Side-chain choices in a minibinder for an MBL fold metallo-hydrolase

The binder covers a surface of helices and loops on an MBL fold metallo-hydrolase from Syntrophomonadaceae, where hydrophobic side chains lie among charged and polar ones.

Target sequence: MVIRKSGHIKSKLYYLLRPEFPIFLLDRPQPVVFDAGLSCAGKLYVQAIKAVLGDRQPSILFLTHSHWDHCGSVSTLKKAFPDMKVAASAMVAEVVKRPNALALIRKLNEEAAAQMRAVVPGVDILLVNEPFSPFEVDVELKDQQEFDLGDGTTVLVLATPGHTQDHHSFYLPQEKILIAGEAAGVYYGPNTISPEFVSDYDAYLSSLERLARLPVEVYCQGHYACLVGEEEISDYFRRSFRETVRFKERVFELLDEEQGSIERVVKRVKAEQFDGNKELQQPEATYLLNLQARVANLAAKKKKQQSA

Starting binder, 75 residues: MTEIERLASLSPEELLEFLNEKRFEGITLDDVKIVKADPNYARAAKAKSVEEFILFVMFLLLSNSDDEAFKRLFI

The two are predicted to dock like this:
């Protein structure tokens, strides 16, 4: 089953606010949140959490990685829920303090806010208008670390690099729930699975294989959809792996045809996979930013293979 | 009855007019009816300010919007 609407998913897991920039809430004796979405939407995330928890507060905010659309509301959530601990890898804590990364996080969140203002003039009352602020990590995450939620349910932390170096996924063995971020790609529809490596193709593929070995009944990706059903999810992982390999093979062919020109390869991949594709909902600017990074990573990989 | 309780009890037409006065353009009467039908709408009367009331109503709108409504309102 494909879930494309926010709300209750299964087993007191909630898909909050919007599929385009979601956060996840697991309502257990110690409630936990996964990811922090956009900085401009922080007030709305607070309302979404309160709608489920009432007067209770989340105990832990887990972050999958340091991208702008996954850590944007940490400061707003921490202010609304001051006893909540921020749990992320040590690298997330470092990255959000770097001047260039901070500037990019702010720019992308400001662009998202500007787009909303252009459509809805009164939207300012809903938005967090302060720039994104660096945050402290209260709990450093390590591979295979476990967190007890107070009822025998645990969160198992899995290091899953490749989309970013700092990427982690969260698995609940008792419930067979996987919060994967971008570690297993993005399902957009029956004909569109996007590989989501950015920093390291080989690490991404290794992480994807690791996640594919888990028994999963609920699969939550970073955006647009969640999948429910063990057989459908098992098939998704096989298809995601196959699509990742095919993407690399196609980019290698195009790099040969275009004499190593990353720009021309990006243009051709966009024409083949993005243009006219009604399933692929990602905004074009964001799609191209990520596509250029993936093609550059594969170009470097191809060059290294030729030099060995 | 508090001002917030009064706002929460507005008819769909009155609530739409209030939101338009607050410059939330592009909201339809059907959007408001969907919001008021949400099981969580009763919590709107518990808002601590007009700002929090609007924020909660718009949270429900975003959570209940299909892709076409979301694109119309926010993209």
């Amino acid at each position: 089953m494909v879930i494309r609407k926010s709300g209750h998913i299964k087993s007191k897991l909630y898909y909050l606010l919007r599929p385009e920039f979601p956060i996840f809430l697991l309502d257990r004796p110690q409630p936990v949140v996964f990811d922090a979405g956009l900085s401009c939407a922080g007030k709305l995330y607070v309302q979404a959490i309160k709608a489920v928890l009432g007067d209770r507060q989340p105990s832990i905010l887990f972050l999958t990685h340091s991208h702008w659309d996954h850590c944007g509301s940490v400061s707003t959530l921490k202010k609304a829920f001051p006893d909540m601990k921020v749990a992320a890898s040590a690298m997330v804590a470092e990255v959000v303090k770097r001047p260039n990364a901070l500037a990019l996080i702010r720019k992308l969140n400001e662009e998202a806010a500007a787009q909303m203002r252009a459509v809805v003039p009164g939207v300012d009352i809903l938005l967090v208008n302060e720039p994104f602020s660096p945050f402290e990590v209260d709990v450093e995450l390590k591979d295979q670390q476990e967190f007890d939620l107070g009822d025998g349910t645990t969160v198992l932390v899995l290091a899953t690099p490749g989309h970013t170096q700092d990427h982690h996924s969260f698995y609940l063995p008792q419930e067979k729930i996987l919060i994967a971020g971008e570690a297993a790609g993005v399902y957009y529809g029956p004909n569109t699975i996007s590989p989501e490596f950015v920093s390291d193709y080989d690490a991404y593929l290794s992480s994807l294989e690791r996640l594919a070995r888990l028994p999963v009944e609920v699969y939550c990706q970073g955006h647009y959809a969640c999948l429910v059903g063990e057989e459908e999810i098992s098939d998704y992982f096989r298809r995601s792996f196959r699509e990742t390999v095919r993407f690399k093979e196609r980019v290698f062919e195009l790099l040969d045809e275009e004499q190593g020109s990353i720009e021309r390869v990006v243009k051709r991949v966009k024409a083949e996979q993005f243009d006219g594709n009604k399933e692929l909902q990602q905004p074009e600017a964001t799609y191209l930013l990520n596509l250029q990074a993936r093609v550059a990573n594969l170009a470097a990989k191809k060059k290294k293979q030729q030099s060995a | 009855m508090t001002e917030i309780e009064r706002l929460a009890s507005l008819s769909p037409e009155e609530l739409l007019e209030f939101l338009n006065e607050k410059r939330f353009e592009g909201i339809t009467l059907d959007d408001v009816k969907i919001v008021k039908a949400d099981p969580n709408y009763a919590r709107a009367a518990k808002a601590k300010s007009v700002e929090e009331f609007i924020l909660f109503v718009m949270f429900l709108l975003l959570s209940n919007s299909d892709d076409e409504a979301f694109k119309r309102l926010f993209i």

Every structure here, like every gain, loss or tie, is computed rather than measured. Mutations are always in the binder, and each variant is compared with its parent, the best design up to that point.

Should Glu51 to Lys and Phe70 to Val be adopted, the target is predicted to be held more weakly. In the parent, helical Glu51 forms a salt bridge with target Lys43, while Phe70, on the next helix, lies against target Arg18, Glu20 and Phe21. The variant cannot be placed reliably. Charge repulsion and lost aromatic packing are both plausible causes.

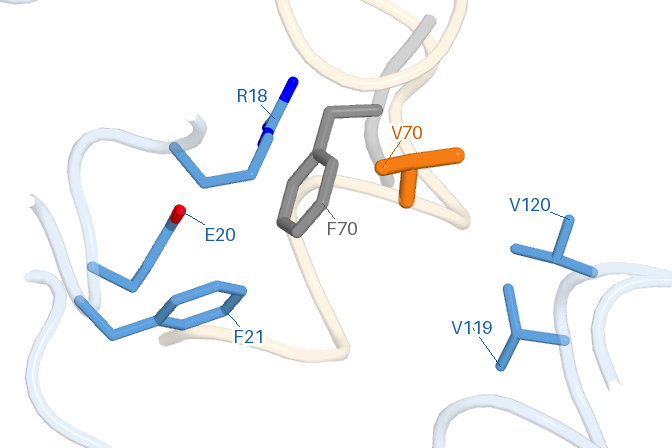
Phe70 to Val near target Arg18, Glu20 and Phe21, with the old side chain gray, the new one orange and target residues blue. Throughout, dashed lines are the polar contacts of just the one model drawn; the text counts only contacts that most of the models share.

All told, the variant with Glu25 to Thr and Phe59 to Val is predicted to bind more strongly, and becomes the parent. Loop position 25 only grazes target Pro121 either way. On the main interface helix, Val59 keeps target Gln47 and Ala48 and trades Ala51 for Leu44, while binder Glu52 gains a salt bridge to target Lys50. A smaller side chain may seat the helix better, though neither mutation is tested alone.

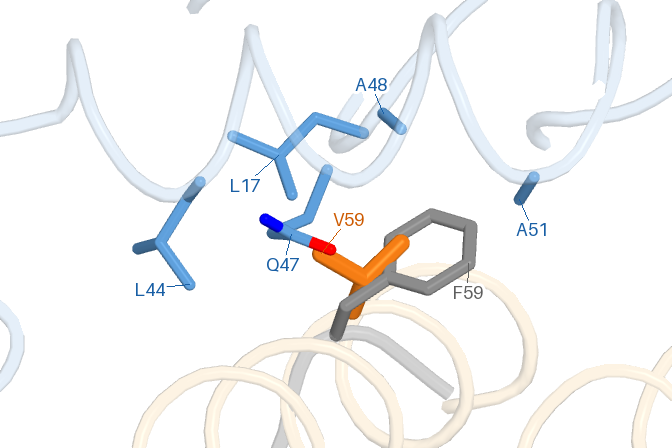
Phe59 to Val among target Leu44, Gln47, Ala48 and Ala51.

For predicted binding, Ser65 to Asp is harmful. This loop residue keeps its backbone hydrogen bond to target Arg18, but the new carboxylate gains no salt bridge. Elsewhere, binder Arg43 and Phe74 lose packing against target Ala51 and Val119, respectively. The loop may accommodate a larger, charged residue poorly.

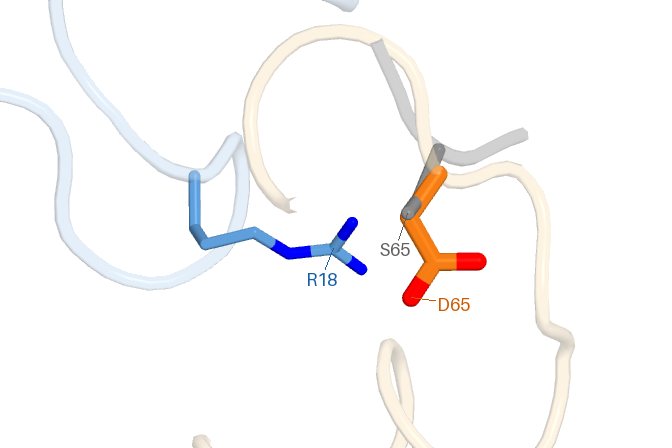
Ser65 to Asp beside target Arg18.

Following Arg23 to Gly and Ile54 to Leu, predicted binding is far better than the parent's, and both carry forward. Loop position 23 stays marginal, but helical Leu54 rests against target Leu126, which isoleucine hardly reaches. The binder shifts, bringing its Met58 onto target Leu44 and Val120. Better hydrophobic fit or a more flexible loop could be responsible.

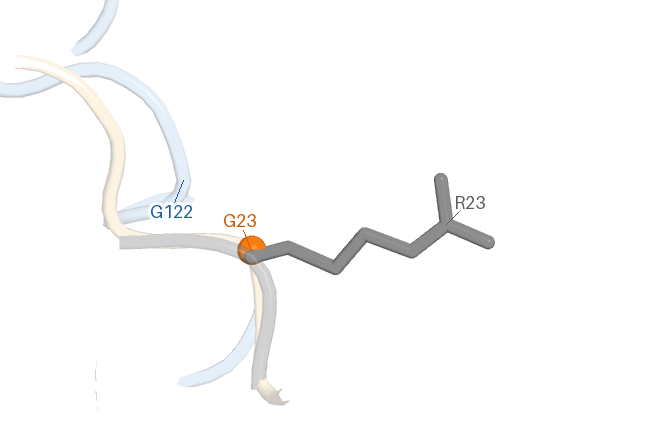
Arg23 to Gly beside target Gly122.

The prediction for Glu51 to Phe with Phe74 to Gly is a large setback. The first removes the charge that pairs with target Lys43. The second strips the terminal loop of a ring that contacts target Phe21, Trp68 and their neighbours. No dependable bound arrangement emerges, and either loss could matter.

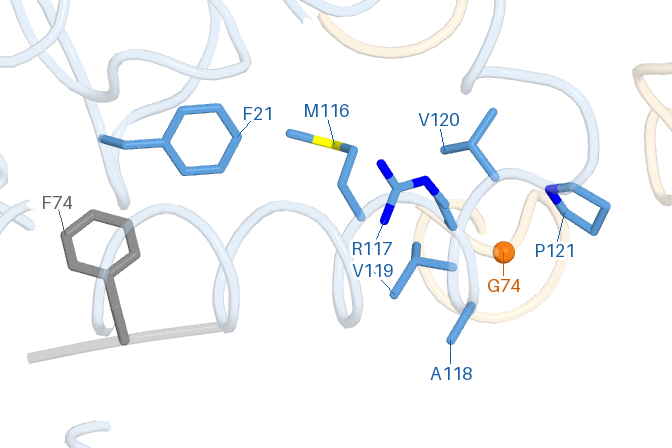
Phe74 to Gly, overlaid on the parent's pose, with target Phe21, Met116 and Val119.

Should Arg43 to Phe be adopted, a weaker hold on the target is expected. From its helix, Arg43 lies against target Ala51 and hydrogen bonds to that residue's backbone. Phenylalanine only brushes Ala51 and its ring cannot supply the bond, which suggests this spot suits a long hydrogen bond donor.

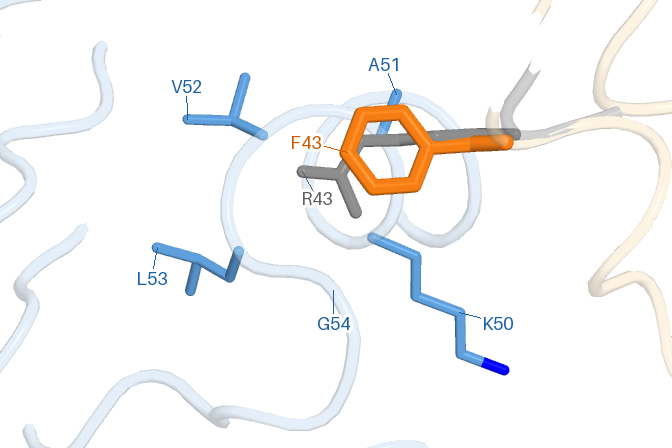
Arg43 to Phe near target Lys50 and Ala51.

Overall, the Thr25 to Phe variant is modelled as binding more weakly. The ring makes no more of target Pro121 than threonine does. The binder also shifts and, despite some new contacts, loses the salt bridge from its Glu52 to target Lys50 and the packing of its Met58 against target Val120. The cost may therefore be indirect.

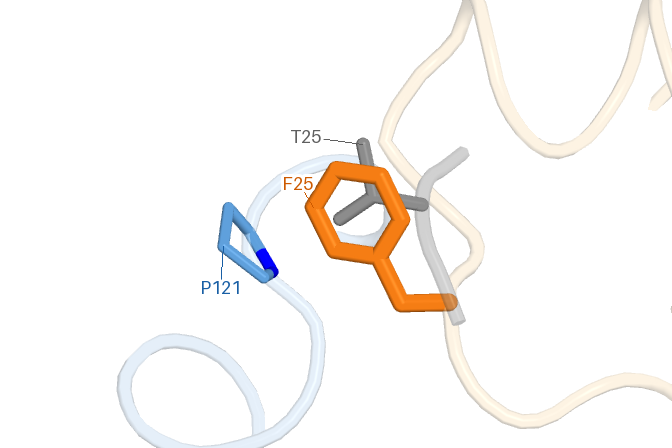
Thr25 to Phe beside target Pro121.

For computed binding, Leu55 to Phe with Ser65 to Asp is very harmful. Helical Leu55 nestles among target Lys43, Leu44, Gln47 and Leu126, where a rigid ring may not fit. That remains a guess, because the variant has no trustworthy pose and Asp65, at the contact with target Arg18, is already unfavorable alone.

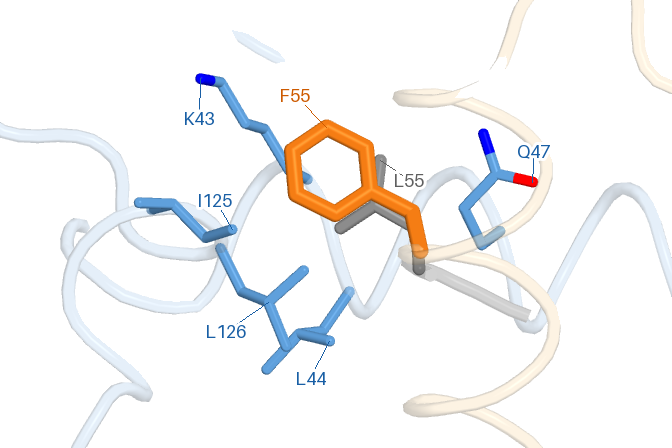
Leu55 to Phe among target Lys43, Leu44, Gln47 and Leu126.

Following Lys71 to Arg and Phe74 to Tyr, the target is expected to be bound about as well as by the parent, which stays. Helical Arg71 loosens contact with target Gln281, and Tyr74 leaves the target's Phe21 area for Gln115. Binder Ile75 moves onto target Phe21 and Leu38, perhaps compensating.

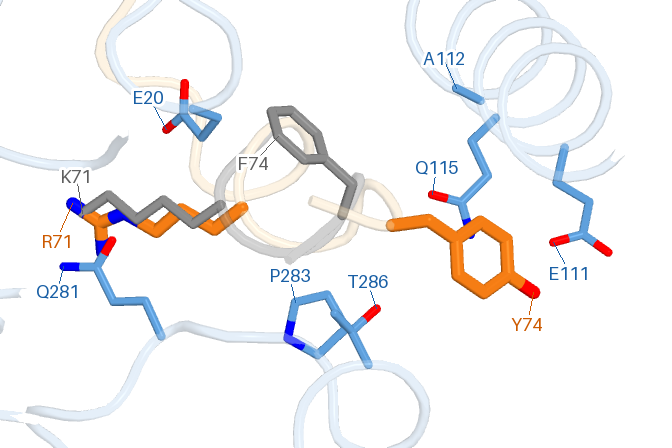
Lys71 to Arg and Phe74 to Tyr with target Glu20, Gln115 and Gln281.

In short, Phe56 to Ile is a predicted improvement, and it is kept. On the main helix, Phe56 covers target Gln47 and Ala51, whereas isoleucine only skims Gln47. The binder resettles, its Arg43 now hydrogen bonding to target Gln47 and its Phe24 reaching target Val120. Removing bulk may let other residues fit better, although some contacts are lost too.

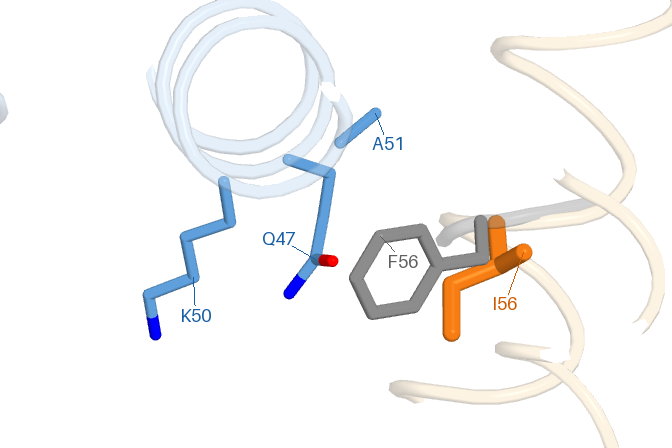
Phe56 to Ile near target Gln47, Lys50 and Ala51.

Should Thr25 to Ile be adopted, the predicted hold is about equally tight. Isoleucine makes fuller contact with target Pro121, but binder Phe70 loses its packing against target Arg18 and Glu20. The changes may cancel, and Thr25 stays.

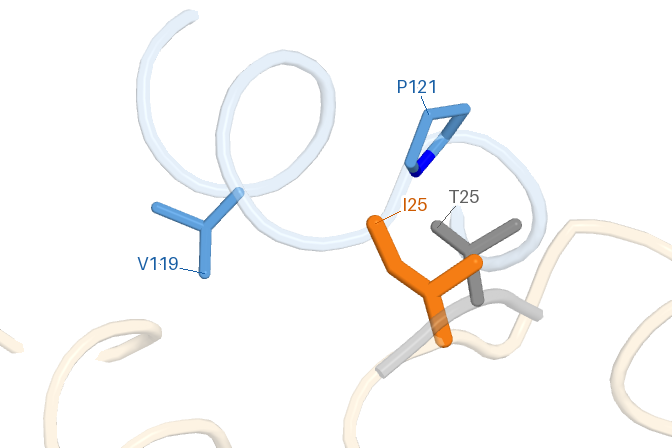
Thr25 to Ile near target Val119 and Pro121.

All told, the variant with Lys22 to Leu and Ser65 to Asn is predicted to bind far more weakly. Helical position 22 gives up a faint contact with target Gly122, Asn65 retains the backbone bond to target Arg18, and binder Phe70 slips off target Glu20. These modest changes do not explain so large a drop.

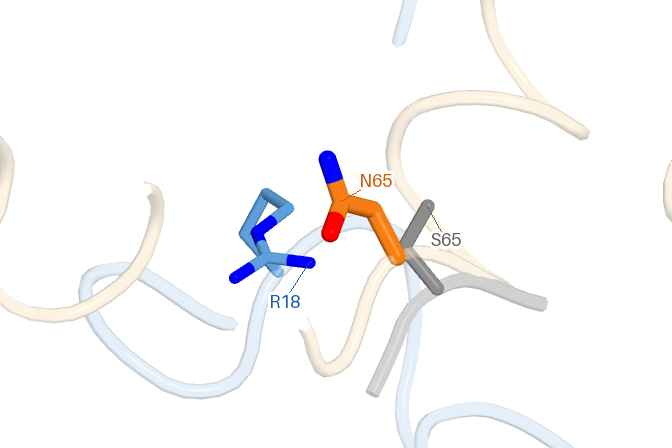
Ser65 to Asn beside target Arg18.

For modelled binding, Glu51 to Gln is harmful. Glutamine touches target Ile125 and hydrogen bonds to its backbone, but the salt bridge to target Lys43 is gone, as is binder Leu62's backbone bond to target Arg18. Since the two side chains are similar in size, this points to the value of the negative charge.

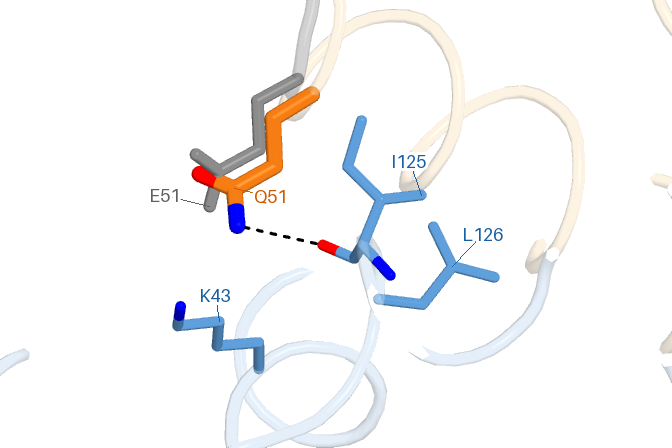
Glu51 to Gln with target Lys43 and Ile125.

Following Leu62 to Gln and Ser65 to Glu, expected binding is far worse than the parent's. Helical Leu62 lies against target Leu17 and Arg18, while glutamine keeps only Leu17. Glu65 turns to target Lys5, and both positions lose their backbone bonds to Arg18. Losing this anchor probably matters, though the blame cannot be divided.

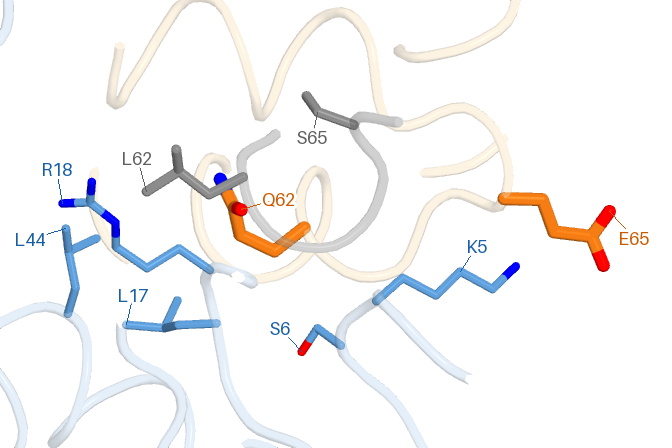
Leu62 to Gln and Ser65 to Glu with target Lys5, Leu17 and Arg18.

The computed verdict on Leu61 to Tyr is an improvement, making this the parent. Leu61, on the main helix, has no consistent partner, whereas tyrosine reaches target Val120. As the pose adjusts, binder Met58 also meets Val120, and binder Phe24 moves from there to target Ile125. The larger ring seems to extend the hydrophobic interface.

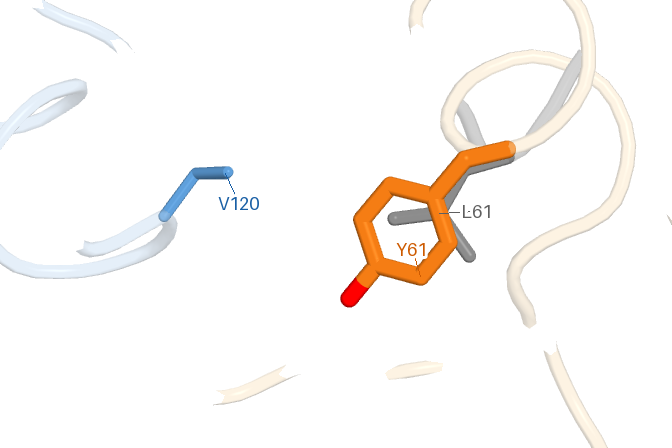
Leu61 to Tyr beside target Val120.

Should Ile75 to Tyr be adopted, the target is predicted to be held about as tightly. The terminal residue leaves target Trp68 for His223, Tyr224 and Gln282, and hydrogen bonds to target Glu196. This may simply exchange one peripheral site for another, and Ile75 stays.

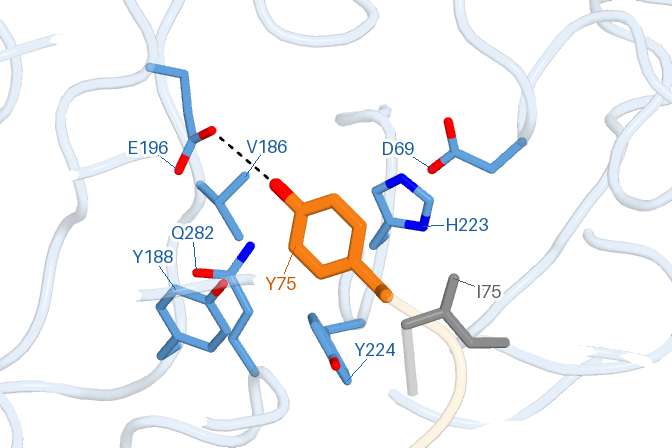
Ile75 to Tyr with target Glu196, His223, Tyr224 and Gln282.

On balance, the variant with Leu62 to Ile and Phe74 to Tyr is predicted to bind much like the parent, and is not kept. Ile62 preserves contact with target Leu17, Arg18 and Leu44, including the backbone bond. Tyr74 exchanges target Phe21 for Leu108, Gln115 and Ala285, while binder Met58 loses some packing, apparently an even trade.

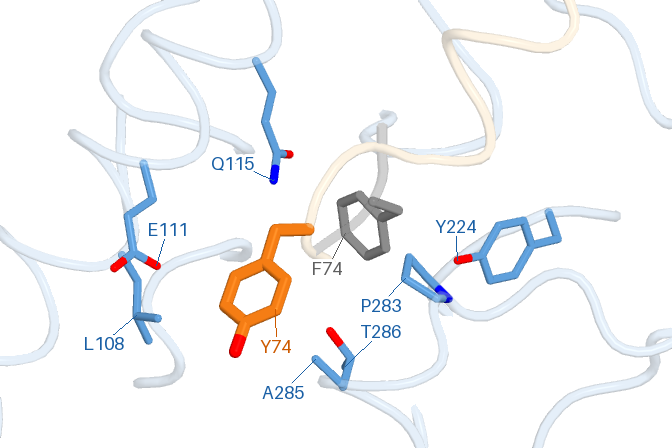
Phe74 to Tyr with target Leu108, Gln115 and Ala285.

The best design overall is the Leu61 to Tyr variant, which also carries Arg23 to Gly, Glu25 to Thr, Ile54 to Leu, Phe56 to Ile and Phe59 to Val. It is predicted to bind far better than the start, with a confidently modelled interface.

Final binder: MTEIERLASLSPEELLEFLNEKGFTGITLDDVKIVKADPNYARAAKAKSVEEFLLIVMVLYLSNSDDEAFKRLFI

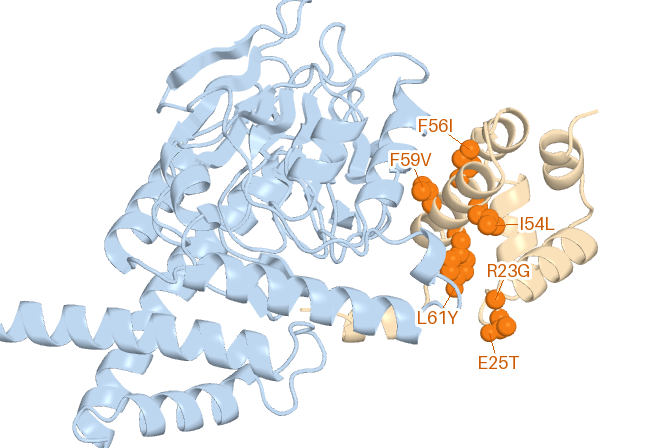
The final complex, with the target pale blue, the binder pale orange and side chains that differ from the start as orange spheres.

The predictions favor a hydrophobic helix face, with binder Leu54, Leu55, Met58, Val59 and Leu62 covering target Leu17, Leu44 and Leu126. Binder Tyr61 extends it to target Val120, and binder Phe24 and Phe70 add aromatic packing on either side. Ring placement matters: tyrosine helps at 61, but isoleucine beats phenylalanine at 56.

Around that core, they favor a negative charge at binder position 51 for target Lys43, a long donor at 43 for target Gln47, and serine at 65, whose backbone joins that of 62 in holding target Arg18. Gly23 bonds through its backbone to target Gly122. Binder positions 74 and 75 tolerate tyrosine without evident gain.

They argue against phenylalanine at binder positions 25 and 43, loss of the charge at 51, and aspartate at 65. Phenylalanine at 55, glutamine at 62, other replacements for Ser65 and small residues at 70 or 74 also look risky, though that evidence comes only from paired mutations.